User: The target is the tellurite resistance protein TerB from Bacteroidota, possibly a single domain of it.

Target sequence: MATGNSFDELLNTKKKKLSFFQNLIIVATADRYLDEQESDFLVTIGQQLELSEQDTSPIAENLGVLSFIIPEDGMQKTLELQTLVMMMLQDGNLADKEYNLCLEYARRVGYPKELLDDMINQLKVGQ

Starting minibinder: DDIWDNLDELIDKLLKKFAKEIDTDDPELIRIIKIFIKRNFNWYKKYGKYLPDDDNIESIEKVIEIMLKLFVIFIKRR

Predicted starting complex, target first:
Amino acid sequence: MATGNSFDELLNTKKKKLSFFQNLIIVATADRYLDEQESDFLVTIGQQLELSEQDTSPIAENLGVLSFIIPEDGMQKTLELQTLVMMMLQDGNLADKEYNLCLEYARRVGYPKELLDDMINQLKVGQ
Amino acid sequence: DDIWDNLDELIDKLLKKFAKEIDTDDPELIRIIKIFIKRNFNWYKKYGKYLPDDDNIESIEKVIEIMLKLFVIFIKRR
């Protein structure tokens, strides 16, 4: 399995990888539970980031007190939002609750609504 | 000077590289991947002004490659 143009090219520190993973979970679990497909996707992402259970268990154990962390890197902001959209799409759509979670992410990182709306349309491929 | 002027070449370059990396010749998968790449480049072209820290084409290619990896993992695991 080649990993040459993988997460390491953009998320080049463990701190960035953990921040990426934490933000995904916090947003995806706001006032909802993950379904099985979403949970499996996050497990796969953790594996691609080479994060161990020791790395990720503190995040899962502290969801109630963890805060959203605005990434400093603009491409990390975009990658996080695209990943959230991809994870929560169902039959080519986001339900109202999931859309509002993605919209809140976009608002916090300074992205306009139309940017998110077009992103959702572009990520519908393969559903 | 303007890297967006060669968008078709960028799309075909990335498609060829990625199809080789996953060792596929499935025409339906290749078609879906090309659509994904094309849509993502067009999105970055339209919204690049909102991404002030990382607006060079190399950074955009890296993000698209990551998204492709996730996309293929997602559809193959079904």

Advisor: All structures and binding changes here are computed predictions, not laboratory measurements.

User: The first trial is Y44→Q + K46→P, in binder helix 2. Y44 rests on target M75 and T78, and K46 pairs with target D118. What happens?

Advisor: The variant badly underperforms the starting template in silico, with no reliable binding pose. Proline probably disrupts the helix, though losing the aromatic ring or the positive charge could also matter.

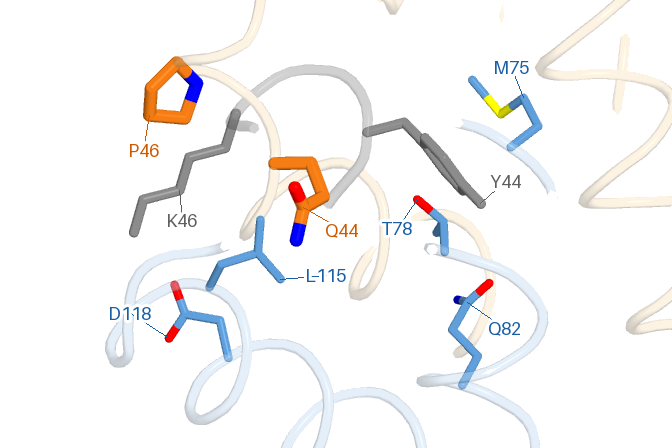
Y44→Q + K46→P on the template's pose near target M75, T78 and D118, with old side chains gray, new ones orange and target residues blue. The close-ups each come from a single predicted structure, whose polar contacts are dashed; the text goes by what most predictions agree on, which may be fewer bonds.

User: What about W43→F + L51→Y? W43 lies against target T78, L115, D118, M119 and Q122, hydrogen-bonding to L115's backbone. Loop residue L51 touches target M75 and Y111.

Advisor: It is far inferior by the score, again without a trustworthy pose. Phenylalanine lacks tryptophan's size and hydrogen-bond donor, a plausible but unisolated cause.

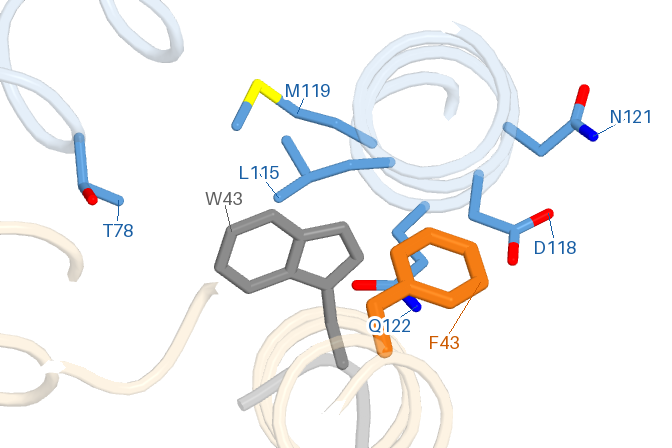
W43→F on the template's pose, near target L115, M119 and Q122.

User: And R39→D + E65→D? R39 leans on target Q122 and V125, while E65, in helix 3, has no steady partner.

Advisor: The score is about level, so the template stays. D39 keeps target Q122 and D65 grazes S6. Several binder contacts with target V125 disappear, suggesting they matter little.

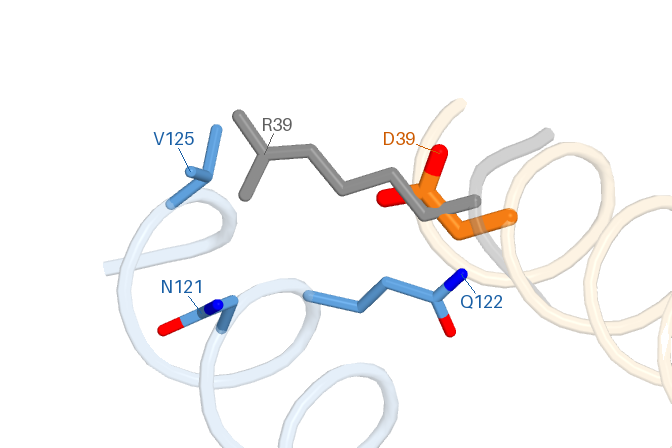
R39→D near target Q122 and V125.

User: Next is D54→K + K62→L. Loop residue D54 touches target M75, and K62 forms a salt bridge with target E9.

Advisor: These are predicted to be harmless but no help. K54 loses its contact, while L62 meets target S6, E9 and L10, perhaps offsetting the lost bridge.

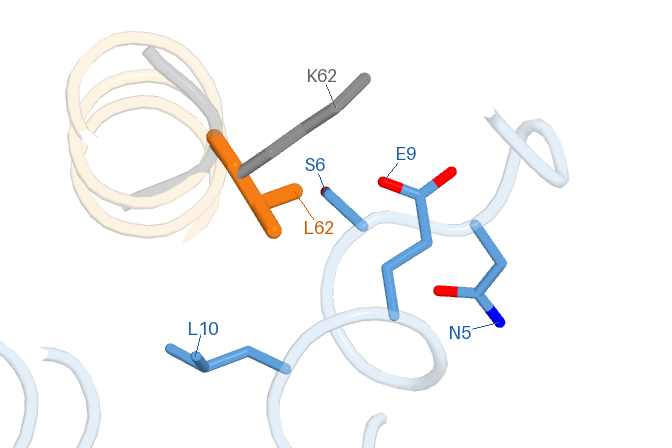
K62→L near target S6, E9 and L10.

User: What of R39→K + E65→N, revisiting the arginine on target Q122 and V125 and the unpartnered glutamate?

Advisor: Little changes in silico. K39 retains only target V125, and N65 brushes S6. Both positions seem tolerant.

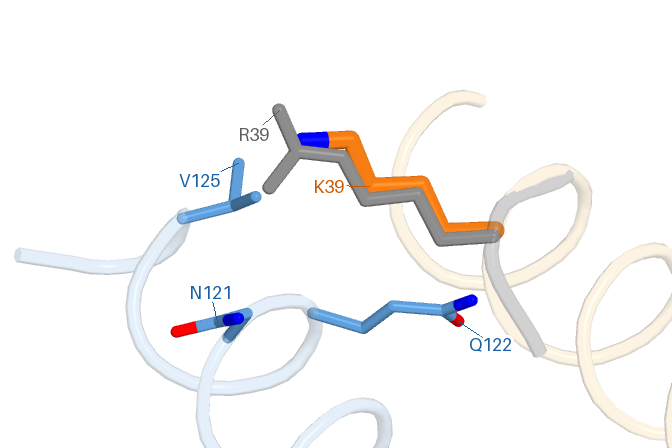
R39→K near target Q122 and V125.

User: How about L70→E + F74→I in helix 3? L70 contacts target F7 and M86, and F74 only skims target F41.

Advisor: This outperforms the template in silico and replaces it. E70 lies against target F7 and F41 and hydrogen-bonds to T83, while I74 nestles against F41, M86 and Q90. Binder R77 also gains a salt bridge to target D40. The new polar bonds or isoleucine's closer fit could each contribute.

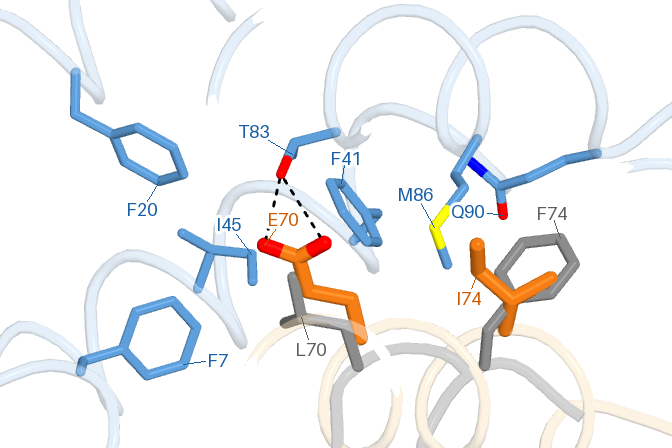
L70→E + F74→I near target F7, F41, T83, M86 and Q90.

User: Now R39→D + V63→P? R39 here touches target V125, and V63 sits on target M75 and L79.

Advisor: The pair is predicted to be very harmful. The pose shifts, P63 keeps only target M75, and D39 hydrogen-bonds to Q122. Since R39→D was tolerated earlier, proline distorting helix 3 is the likelier cause.

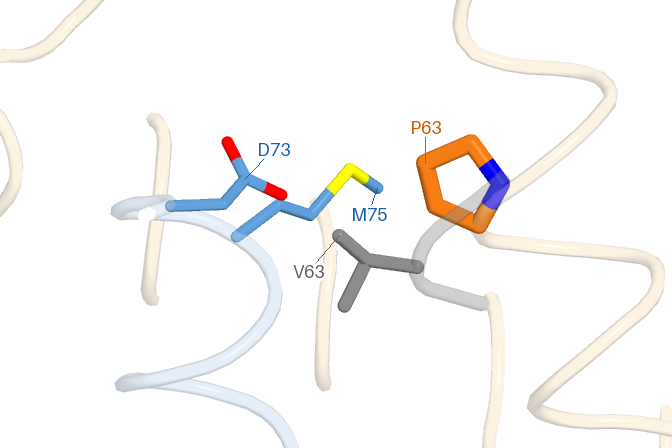
V63→P near target D73 and M75, with the old binder laid onto the new pose.

User: And I60→M + I73→M in helix 3? I60 grazes target M75, and I73 contacts target F41 and T44.

Advisor: The result is inferior by the score. M60 remains marginal and M73 adds target I45, so the contacts don't explain the decline.

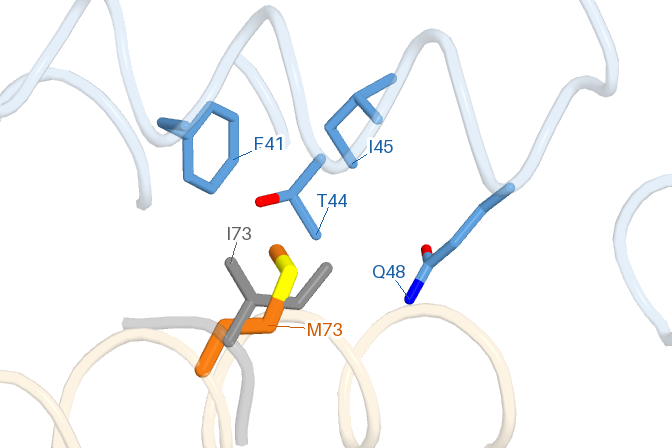
I73→M near target F41, T44 and I45.

User: What does I32→H + I74→A do? I32, in helix 2, has no steady contact, while I74 meets target F41, M86 and Q90.

Advisor: It underperforms in silico. Neither new residue holds onto the target. Alanine is probably too short to cover that largely hydrophobic patch, though H32 might affect the binder's fold.

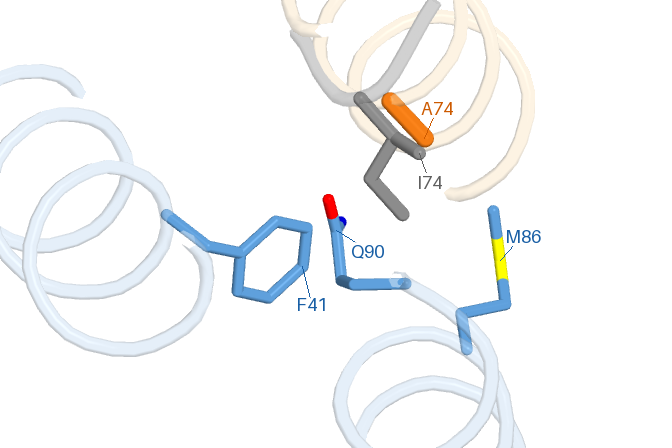
I74→A near target F41, M86 and Q90.

User: Next comes N40→R + L51→F. N40, in helix 2, lightly brushes target Q82, Q122 and L123, and L51 touches target Y111.

Advisor: Predicted binding suffers greatly, and no dependable pose emerges. Either larger side chain could crowd the interface, and this trial cannot separate them.

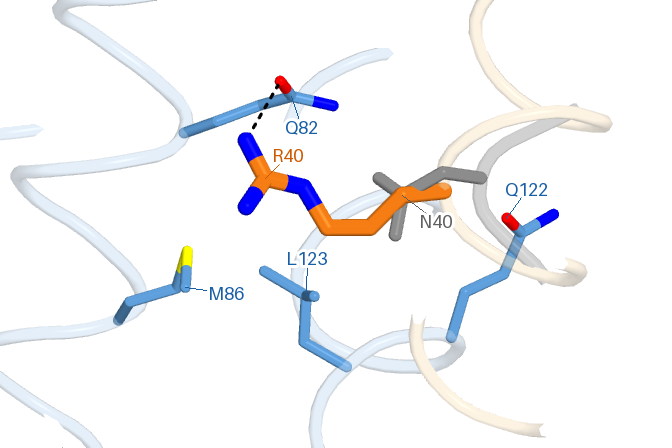
N40→R near target Q82, Q122 and L123.

User: What about K46→E + E70→R? K46 pairs with target D118, and E70 hydrogen-bonds to target T83 beside F7 and F41.

Advisor: By the score, this is far inferior. E46 puts a negative charge beside target D118, while R70 touches F7, F41, I45 and M86 but loses the T83 bond. Repulsion and the missing bond may both cost.

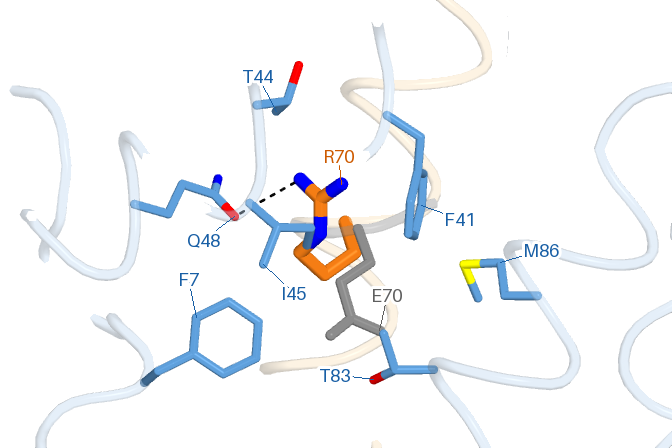
E70→R near target F7, F41, I45, T83 and M86.

User: And E65→F + R78→I? E65 sits near the like-charged target E9, and terminal R78 has no steady partner.

Advisor: It ties with the template in silico and is not kept. F65 rests on target S6 and I78 stays free. Binder R77 loses its bridge to target D40, which may offset any gain.

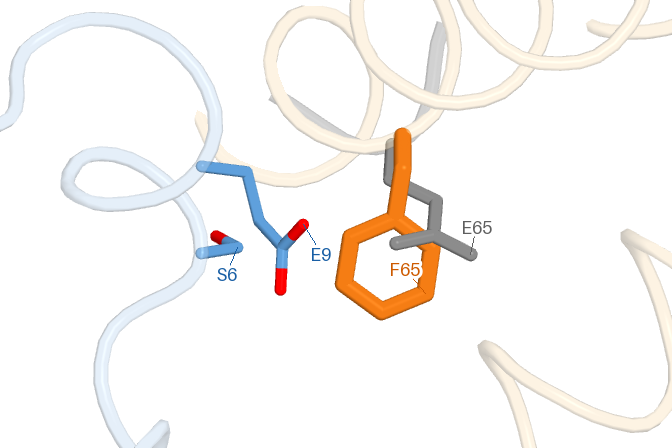
E65→F near target S6 and E9.

User: How does N40→E + K62→T fare? N40 skims target Q82, Q122 and L123, and K62 now scarcely reaches target E9.

Advisor: The mutations are predicted to be helpful, and both enter the template. E40 hydrogen-bonds to target Q82 and Q122, and T62 to E9. Glutamate's extra reach plausibly lets it span the glutamines, but the credit cannot be divided.

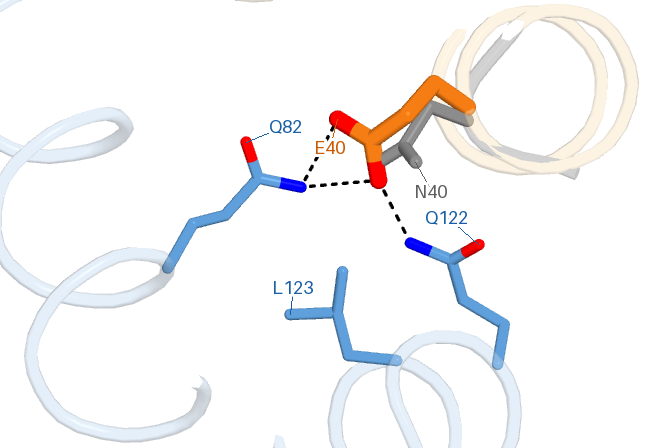
N40→E near target Q82, Q122 and L123.

User: Then E40→L + R77→L? E40 bonds to those target glutamines, and R77, late in helix 3, touches target Q37 and bridges to D40.

Advisor: This underperforms in silico. L40 touches target L123, and L77 meets D40 and F41. Hydrophobic contact apparently fails to replace the polar bonds.

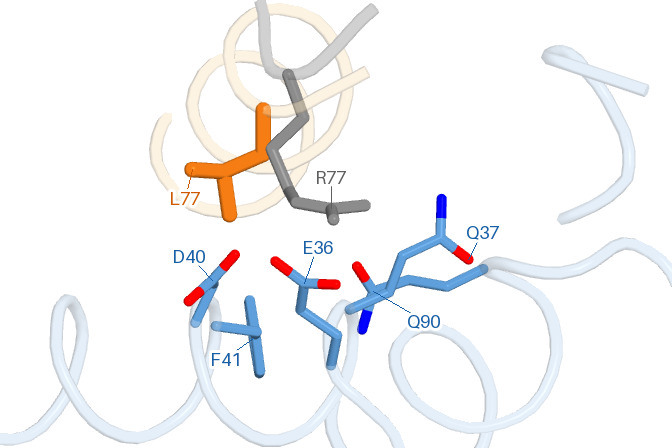
R77→L near target Q37, D40 and F41.

User: What about L51→F + D55→M in the loop? L51 touches target Y111, and D55 has no steady contact.

Advisor: Superior by the score, this becomes the template. F51 spreads across target T78, Y111 and L115, M55 merely grazes M75, and binder Y44 gains a hydrogen bond to target T78. The ring probably fills this patch better, though M55 may contribute. That points to arginine as the problem in N40→R + L51→F.

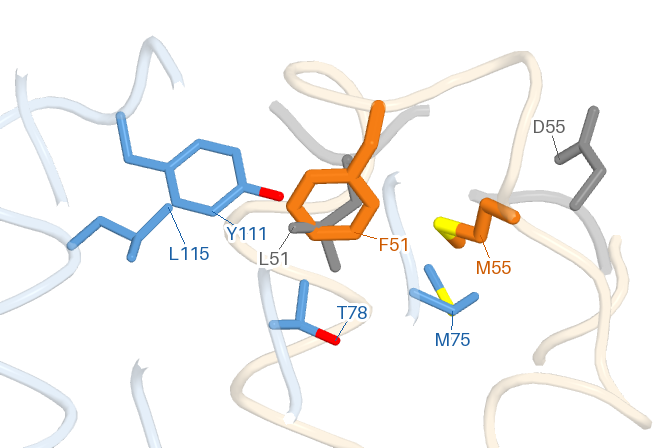
L51→F + D55→M near target M75, T78, Y111 and L115.

User: And Y44→F + E65→D? Y44 rests on target M75 and T78 and hydrogen-bonds to T78 and Q82. E65 bonds to target S6.

Advisor: The prediction is that they are very harmful. F44 keeps the packing without the hydrogen bonds, while D65 still bonds to target S6. As E65→D was tolerated before, the missing tyrosine hydroxyl is the likely cause.

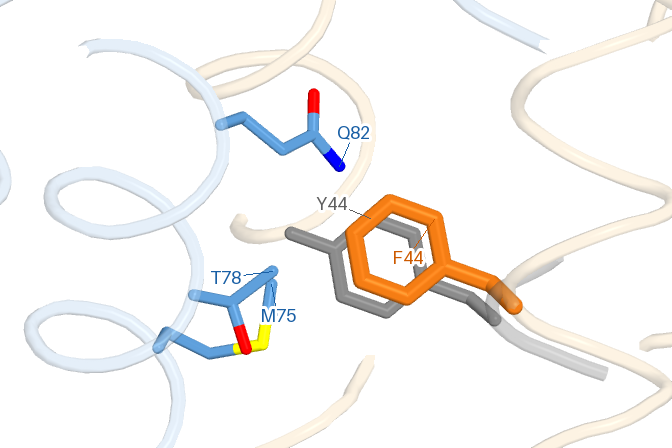
Y44→F near target M75, T78 and Q82.

User: What happens with E40→D + W43→R? E40 links target Q82 and Q122, and W43 covers target T78, L115 and M119, bonding to L115's backbone.

Advisor: The variant underperforms severely in silico. D40 hardly reaches target Q82. R43 takes over the glutamine bonds and keeps M119, but abandons T78 and L115. Both the shorter acid and the lost ring plausibly hurt.

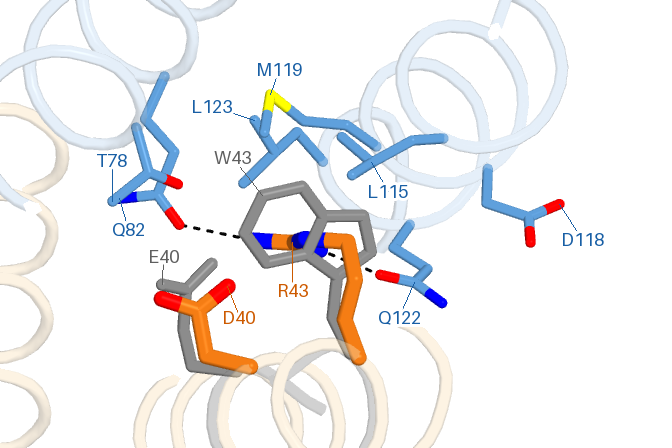
E40→D + W43→R near target T78, Q82, L115, M119 and Q122.

User: And M67→Y + K69→Q in helix 3? M67 lies on target Q82 and M86, while K69 brushes target G4, N5, S6 and Q48.

Advisor: It is markedly inferior by the score. Y67 keeps the same partners and Q69 stays peripheral, but binder R39 and E40 lose their bonds to target Q122. The rigid ring may nudge helix 2 aside, though neither mutation is isolated.

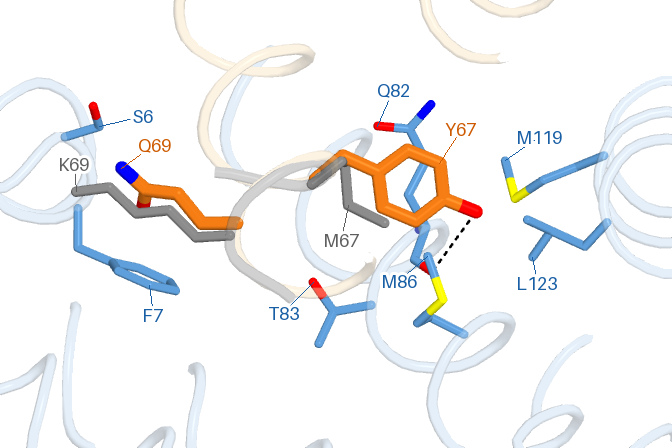
M67→Y + K69→Q near target S6, F7, Q82 and M86.

User: Which design comes out best?

Advisor: The one carrying L70→E + F74→I, N40→E + K62→T and L51→F + D55→M. It far outperforms the start in silico, with a confidently predicted interface.

Final sequence: DDIWDNLDELIDKLLKKFAKEIDTDDPELIRIIKIFIKREFNWYKKYGKYFPDDMNIESIETVIEIMLKEFVIIIKRR

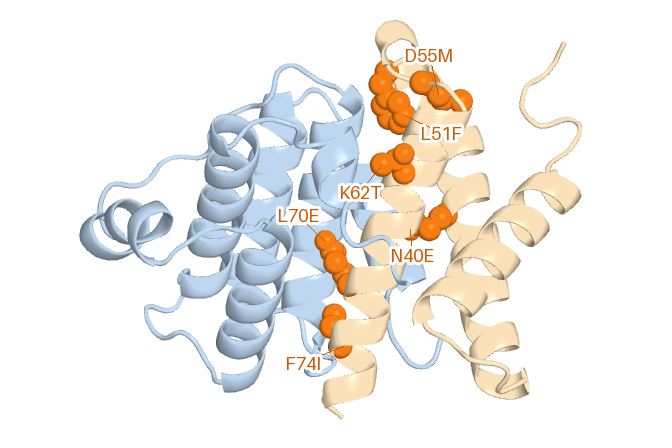
The final complex, with the target pale blue, the binder pale orange and side chains that differ from the start as orange spheres.

User: What does this target want from a binder?

Advisor: The predictions favor aromatic residues along helix 2 and the following loop: W43 on target L115 and M119, Y44 with its hydroxyl bonded to target T78 and Q82, and F51 against target Y111 and L115. Binder Y47 and Y50 also line this region but were never varied.

On helix 3, they favor aliphatic side chains, with V63 on target M75 and L79, M67 on Q82 and M86, and I74 on F41 and M86. The preferred polar partners are E40 for target Q82 and Q122, K46 for D118, E70 for T83 and perhaps T62 for E9. Binder positions 39 and 65 look permissive.

Because mutations came in pairs, individual assignments remain inferences. The predictions argue against prolines in these helices, negative charge facing target D118, replacing W43 or Y44, arginine at binder positions 40 or 70, tyrosine at 67, and trimming I74 to alanine.